The binder covers a mostly helical surface on a DUF302 domain-containing protein from Ferrimicrobium, where hydrophobic side chains lie among acidic ones, next to a loop near the end of the chain.

Target sequence: MQSLSVETTKPLSEAEEMIRTQLSAVGFGILSEIDLGATLTAKLNKSVGNMKILGACNPQFAYEALSTDRSVALLLPCNVVLDETDTGTRISIPSPEVLMPGRPDITEPVTDLLMTALGALGDVIIG

Starting minibinder, 64 residues: NSKRMLKGINFDVLIRMAEAKIRRLERKGKSRRDREMIRFYKGIRRRFKRYKRIVEELKKEEAQ

A model of the two together, with the target as the first chain:
């Protein structure tokens, strides 16, 4: 799956604090959070390591997008995945074309804003 | 109108954030990877400048 990522040497909890601050600076609030690693351990006694999913949303983008195409709701909020690595944390978003194919008018501004926030934590990896 | 999604965004702040990232990368070095990352954020900065112009034009049209 095509993605845009950054990596940091910080542990996941610190990376989360930092990314919440940076997302806010670019106009994104967090509407949902899923501690996926803990959930799978609790429900299945299975481990995928430490992984958290934040649902990021810019309210003005969401309102305008839904006003023109309500099916955008299937893609909201935007997933920001924090994934524990051997050396720290990888933070990922889907690429624009994965997020919504054929709609760069919607996805390009969104991913530009998100990557501006992510870029404050580490160097970009294009997947 | 998809251009309306851009209203209310402070592109001056975003351009400064992108410029700060570019400057940090330029201080790091001149490797191929460093230059690719610089190009990536220069692209973002260029699009933010374009979006700013789009919003300015939209506001002029709505004011008339």
């Amino acid at each position: 799956m095509q993605s845009l990522s950054v990596e940091t040497t910080k542990p996941l909890s610190e990376a989360e604090e930092m990314i919440r601050t940076q997302l806010s600076a670019v106009g994104f609030g967090i509407l949902s959070e899923i501690d996926l690693g803990a959930t799978l351990t609790a429900k299945l006694n299975k481990s995928v390591g430490n992984m958290k999913i934040l649902g990021a949303c810019n309210p003005q983008f969401a309102y305008e997008a839904l006003s023109t195409d309500r099916s955008v709701a299937l893609l909201l909020p935007c997933n920001v995945v924090l994934d524990e690595t051997d050396t720290g944390t990888r933070i990922s978003i889907p690429s624009p074309e994965v997020l919504m194919p054929g709609r760069p008018d919607i996805t390009e501004p969104v991913t530009d804003l998100l990557m501006t926030a992510l870029g404050a934590l580490g160097d970009v990896i294009i997947g | 109108n998809s251009k309306r999604m851009l209203k209310g965004i402070n592109f001056d702040v975003l351009i400064r954030m992108a410029e700060a990232k570019i400057r940090r990368l330029e201080r790091k070095g001149k490797s191929r990877r460093d230059r690719e990352m610089i190009r990536f954020y220069k692209g973002i900065r260029r699009r933010f400048k374009r979006y700013k112009r789009i919003v300015e034009e939209l506001k002029k049209e709505e004011a008339q």

All structures and binding effects here are computed, and none has been checked by experiment. Each step makes substitutions in the binder and compares the result with the parent sequence, the best design so far.

## G8K+I9V

What does G8K+I9V do in the loop after the first helix? The ranking stays about the same. K8 reaches target Q60, where glycine had no lasting contact, while the shorter V9 keeps target F61 but loses L113. Gain and loss may offset each other, and neither substitution is kept.

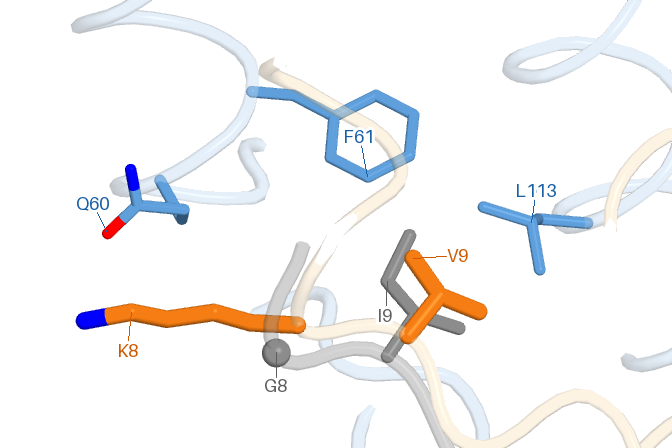
G8K+I9V near target Q60, F61 and L113, with old side chains gray, new ones orange and target residues blue. These views use one predicted model apiece and draw its polar contacts as dashes; the discussion ignores those that don't recur across predictions.

## R33I+Y51F

How does the third helix take R33I+Y51F? Computed binding goes down sharply. R33 only grazed the target's terminal loop, and I33 makes no steady contact. F51 still rests on target P109, but lacks the hydroxyl that hydrogen-bonded to E108, and binder R47 also stops packing against E108. The lost bond is a plausible cause, though the substitutions are not tested separately.

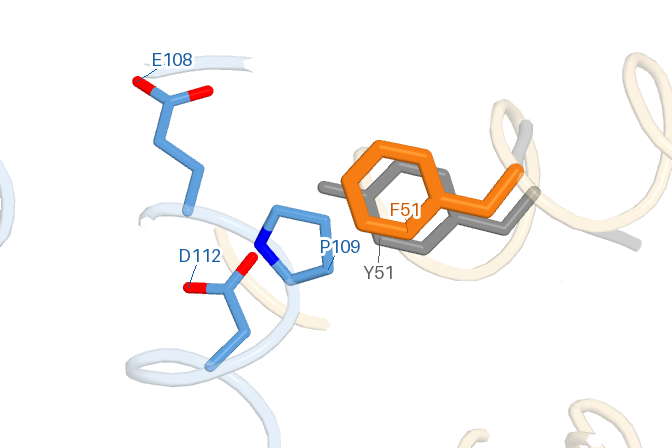
Y51F beside target E108, P109 and D112.

## F48N

What happens when F48N puts a small polar group in the third helix? The design ranks worse. The ring lay across target D112, L113 and T116, whereas asparagine offers a hydrogen bond to D112. Binder L14 and M17 also lose target V26. The new bond apparently cannot replace broad packing.

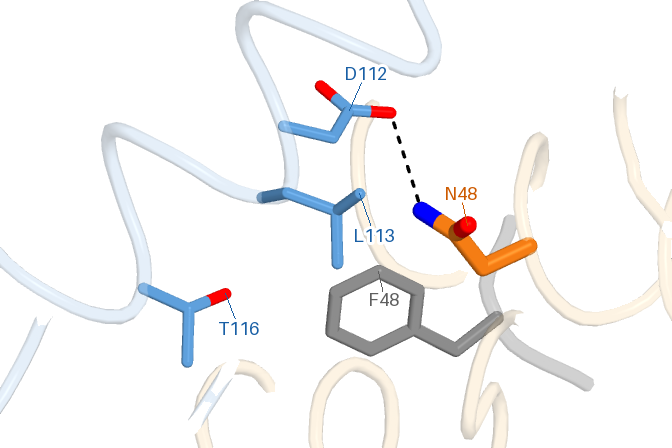
F48N with target D112, L113 and T116.

## M5L+K7T

Does M5L+K7T in the first helix matter? The predicted effect is about neutral, so the parent sequence stays. Leucine, similarly hydrophobic, meets the same target residues as methionine: F61, E64, A65 and I106. T7 gives up only a faint touch on target Q60.

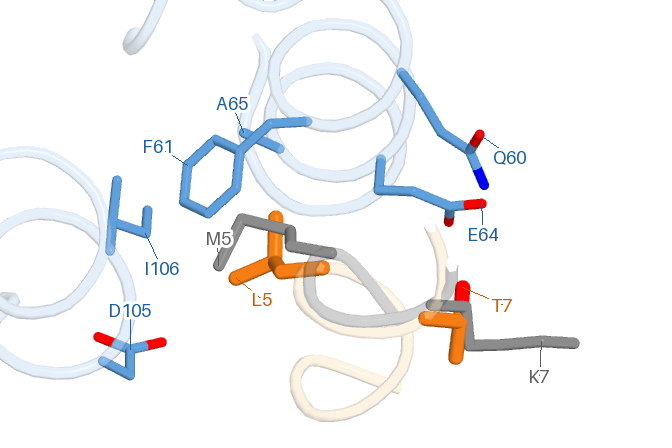
M5L+K7T near target Q60, F61, E64, A65 and I106.

## R4K+M5E

And R4K+M5E, in the same helix? It ranks far worse, and the binder can no longer be placed reliably. Previously, R4 leaned on target E64 and M5 covered the patch around target F61. Since lysine preserves the charge at position 4, the likelier explanation is repulsion between the new glutamate and target E64 and D105.

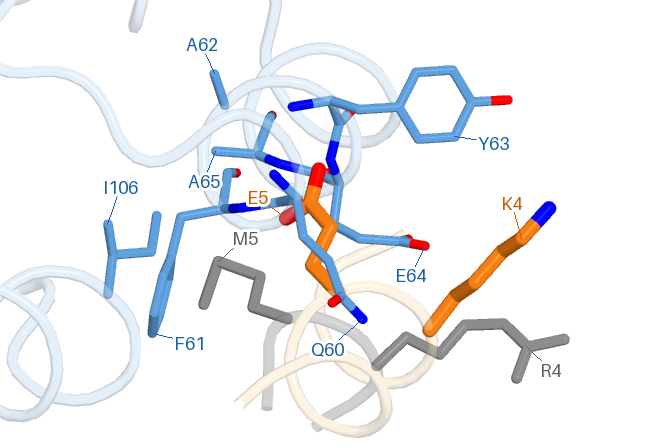
R4K+M5E laid onto the parent's pose, near target F61, E64 and I106.

## G8A

What does adding a methyl group to the loop with G8A do? Computed binding goes down. A8 touches target Q60 and binder Y51 gains a hydrogen bond to target D112, but binder M17, K28 and R47 lose contacts with target V26, D123 and E108, respectively. Lysine was tolerated here alongside I9V, so a strict need for glycine is doubtful, and the local contacts leave the drop unexplained.

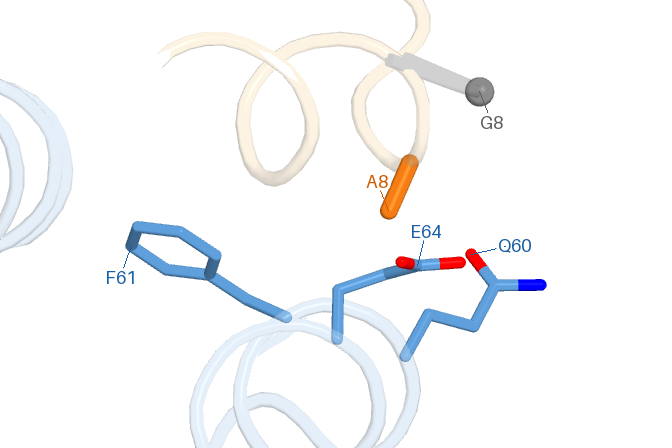
G8A near target Q60, F61 and E64, with the old binder laid onto the new pose.

## R32K

Does R32K, in the third helix, shift the ranking? Hardly at all, and it is not kept. Both side chains are positive, and neither has a stable contact with the target.

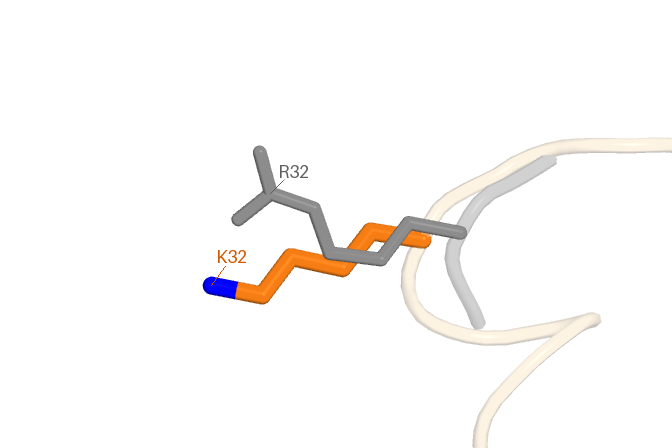
R32K, with no target residue close enough to draw.

## M37R

What about M37R, further along that helix? It ranks better and becomes the parent sequence. Methionine sat against target D123. Arginine keeps that contact, extends to target V124 and hydrogen-bonds to its backbone. A long side chain tipped with hydrogen bond donors seems well suited to this loop's accessible backbone.

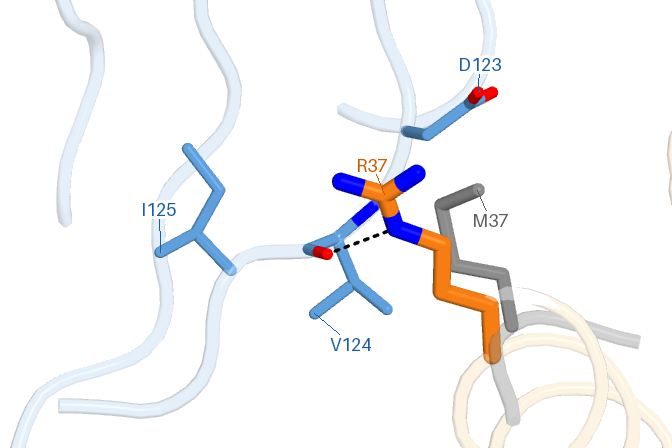
M37R beside target D123, V124 and I125.

## R47L+Y51W

How does R47L+Y51W fare in the third helix? The predicted effect is strongly negative, with no dependable model of the complex. R47 lay against target E108 and formed a salt bridge with D112, while Y51 rested on target P109. Leucine removes the charge and tryptophan may be too bulky, so either could be responsible.

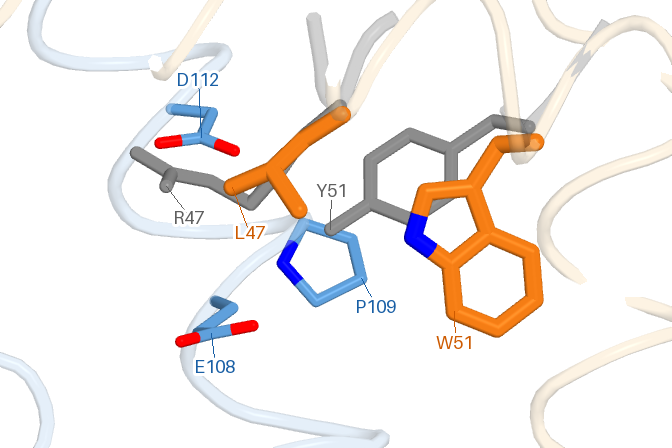
R47L+Y51W laid onto the parent's pose, near target E108, P109 and D112.

## M5R+L14I

What comes of M5R+L14I, spanning the first two helices? Computed binding holds about level, and the parent sequence stays. R5 loses target I106 but keeps F61, E64 and A65 and adds a salt bridge to D105. I14 retains target L113 and trades V26 for T116. Arginine's long hydrocarbon stem probably stands in for methionine, with a charge that suits the acidic neighbors.

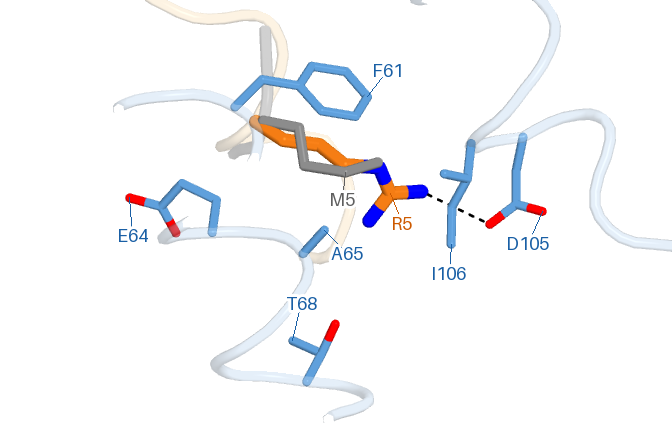
M5R among target F61, E64, A65, D105 and I106.

## K21E+F48K

Where does K21E+F48K land? Far below the parent sequence, with no trustworthy placement on the target. K21, in the second helix, paired with target D123 and hydrogen-bonded to the backbone of G119 and G122. Glutamate can do neither. Meanwhile, lysine replaces the ring covering target L113 and T116. Both substitutions plausibly contribute.

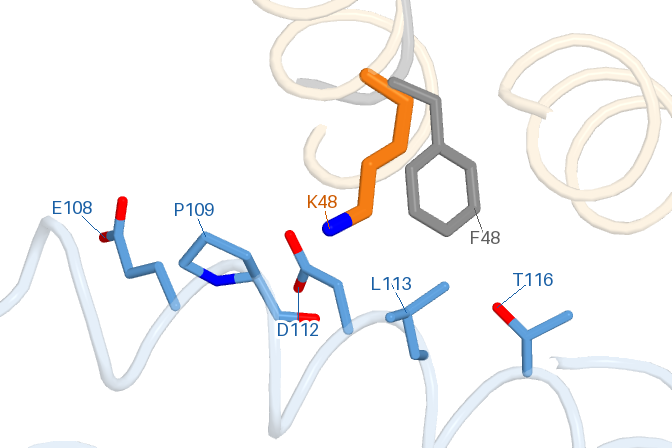
F48K laid onto the parent's pose, near target D112, L113 and T116.

## K21G

What if K21G simply removes that side chain? The design ranks worse. Glycine loses the bonds to target G119, G122 and D123. Binder R24 picks up interactions with G119 and D123, but these appear insufficient to replace the lysine.

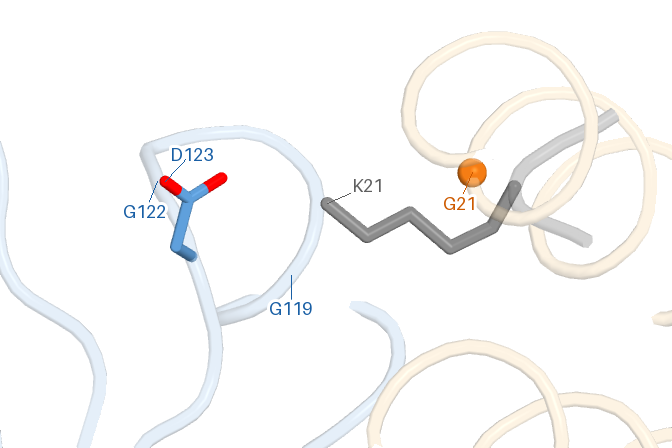
K21G with target G119, G122 and D123.

## F40I+Y41F

How does F40I+Y41F affect the third helix? The predicted effect is positive, and both substitutions join the parent sequence. F40 lay against target L4, M115, V124 and I126, whereas I40 just brushes M115 and I126. Position 41 sheds its hydroxyl and moves from target V124 to M115. Elsewhere, binder I9 trades target L113 for F61, and binder M17 gains target A25. The binder may settle differently, but these mixed changes do not clearly explain the gain or single out either substitution.

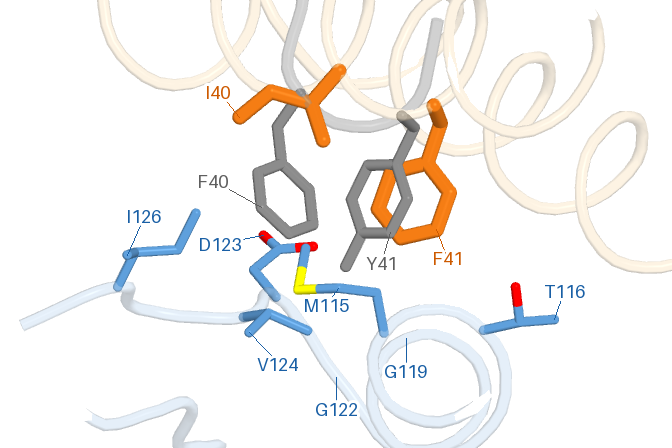
F40I+Y41F near target M115, V124 and I126.

## L14P

What does a proline, L14P, do in the second helix? The ranking is essentially unchanged, and leucine stays. P14 touches target V26 and L113 just as L14 did. Proline often disrupts helices, but may be tolerated here because it sits near the helix's start.

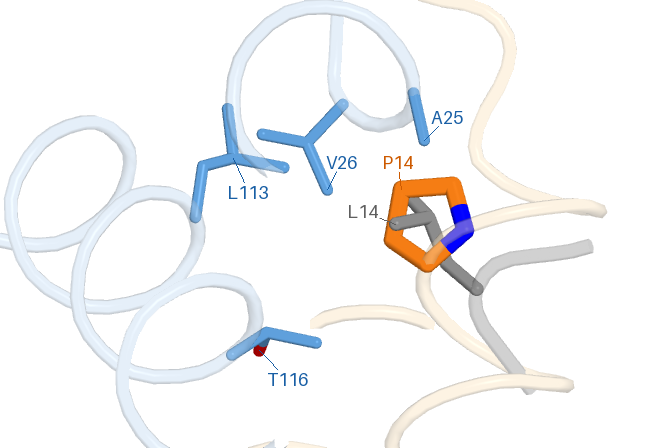
L14P beside target A25, V26, L113 and T116.

## R4I+R37G

What follows when R4I+R37G replaces two arginines? Computed binding falls. R4 had a salt bridge with target E64 and a backbone hydrogen bond to Q60, while I4 only skims E64. G37 loses the hold on target D123 and V124. That fits the earlier benefit of R37, although position 4 may share the cost.

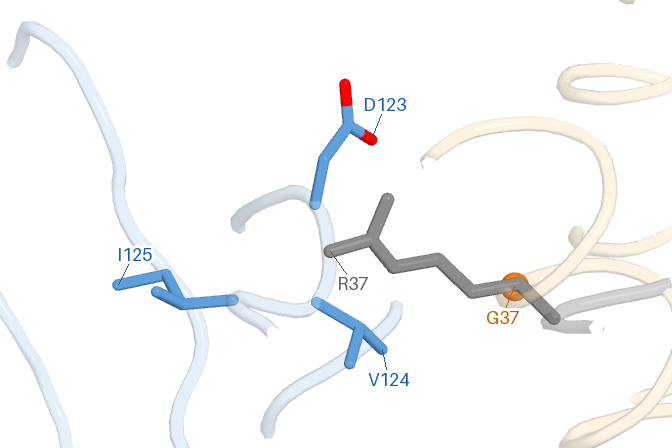
R37G near target D123, V124 and I125.

## N1K+M17N

How does N1K+M17N compare? It ranks far worse. Position 1 has no steady target contact in either form. In the second helix, M17 spanned target A25, V26 and T116, and the shorter, polar asparagine holds none of them. That lost packing is the likelier cause, though it is not isolated.

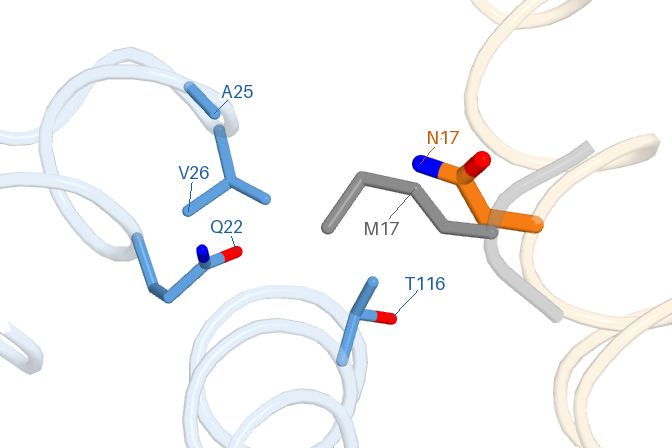
M17N with target Q22, A25, V26 and T116.

## M5L

What does M5L do on its own? Predicted binding barely moves, and methionine stays. Leucine keeps target F61 and E64 but loses I106, suggesting that this last contact is dispensable.

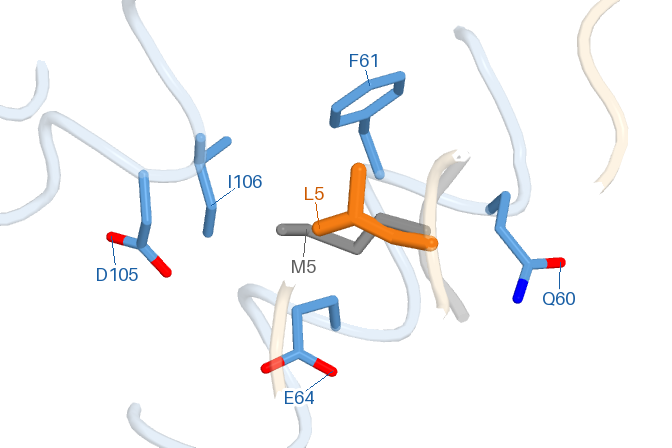
M5L near target F61, E64 and I106.

## What this target wants

The best design carries M37R+F40I+Y41F and ranks far better than the start, with a confidently predicted interface.

Final sequence: NSKRMLKGINFDVLIRMAEAKIRRLERKGKSRRDRERIRIFKGIRRRFKRYKRIVEELKKEEAQ

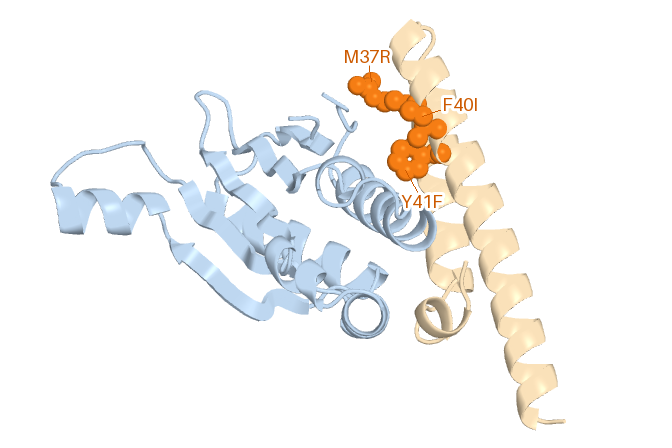
The final complex, with the target pale blue, the binder pale orange and the side chains of M37R+F40I+Y41F as orange spheres.

The predictions favor large hydrophobic side chains over the target's helices: binder F48 against target L113 and T116, and probably binder M17 against target A25 and V26. At the target's terminal loop, they favor long, positive hydrogen bond donors, with binder K21 and R37 reaching the backbone around target D123. Nearby, binder I40 and F41 are preferred as a pair.

Binder R47 and Y51 look worth keeping opposite target E108, P109 and D112, although that evidence comes from paired substitutions. There is more freedom at binder position 14, which tolerates isoleucine or proline, and at position 5, which tolerates leucine or arginine.

The modeled results argue against shortening the side chains at binder positions 21 and 48, and probably 17 and 37. They also suggest avoiding glutamate at positions 5 and 21, where it would face the target's own negative charges.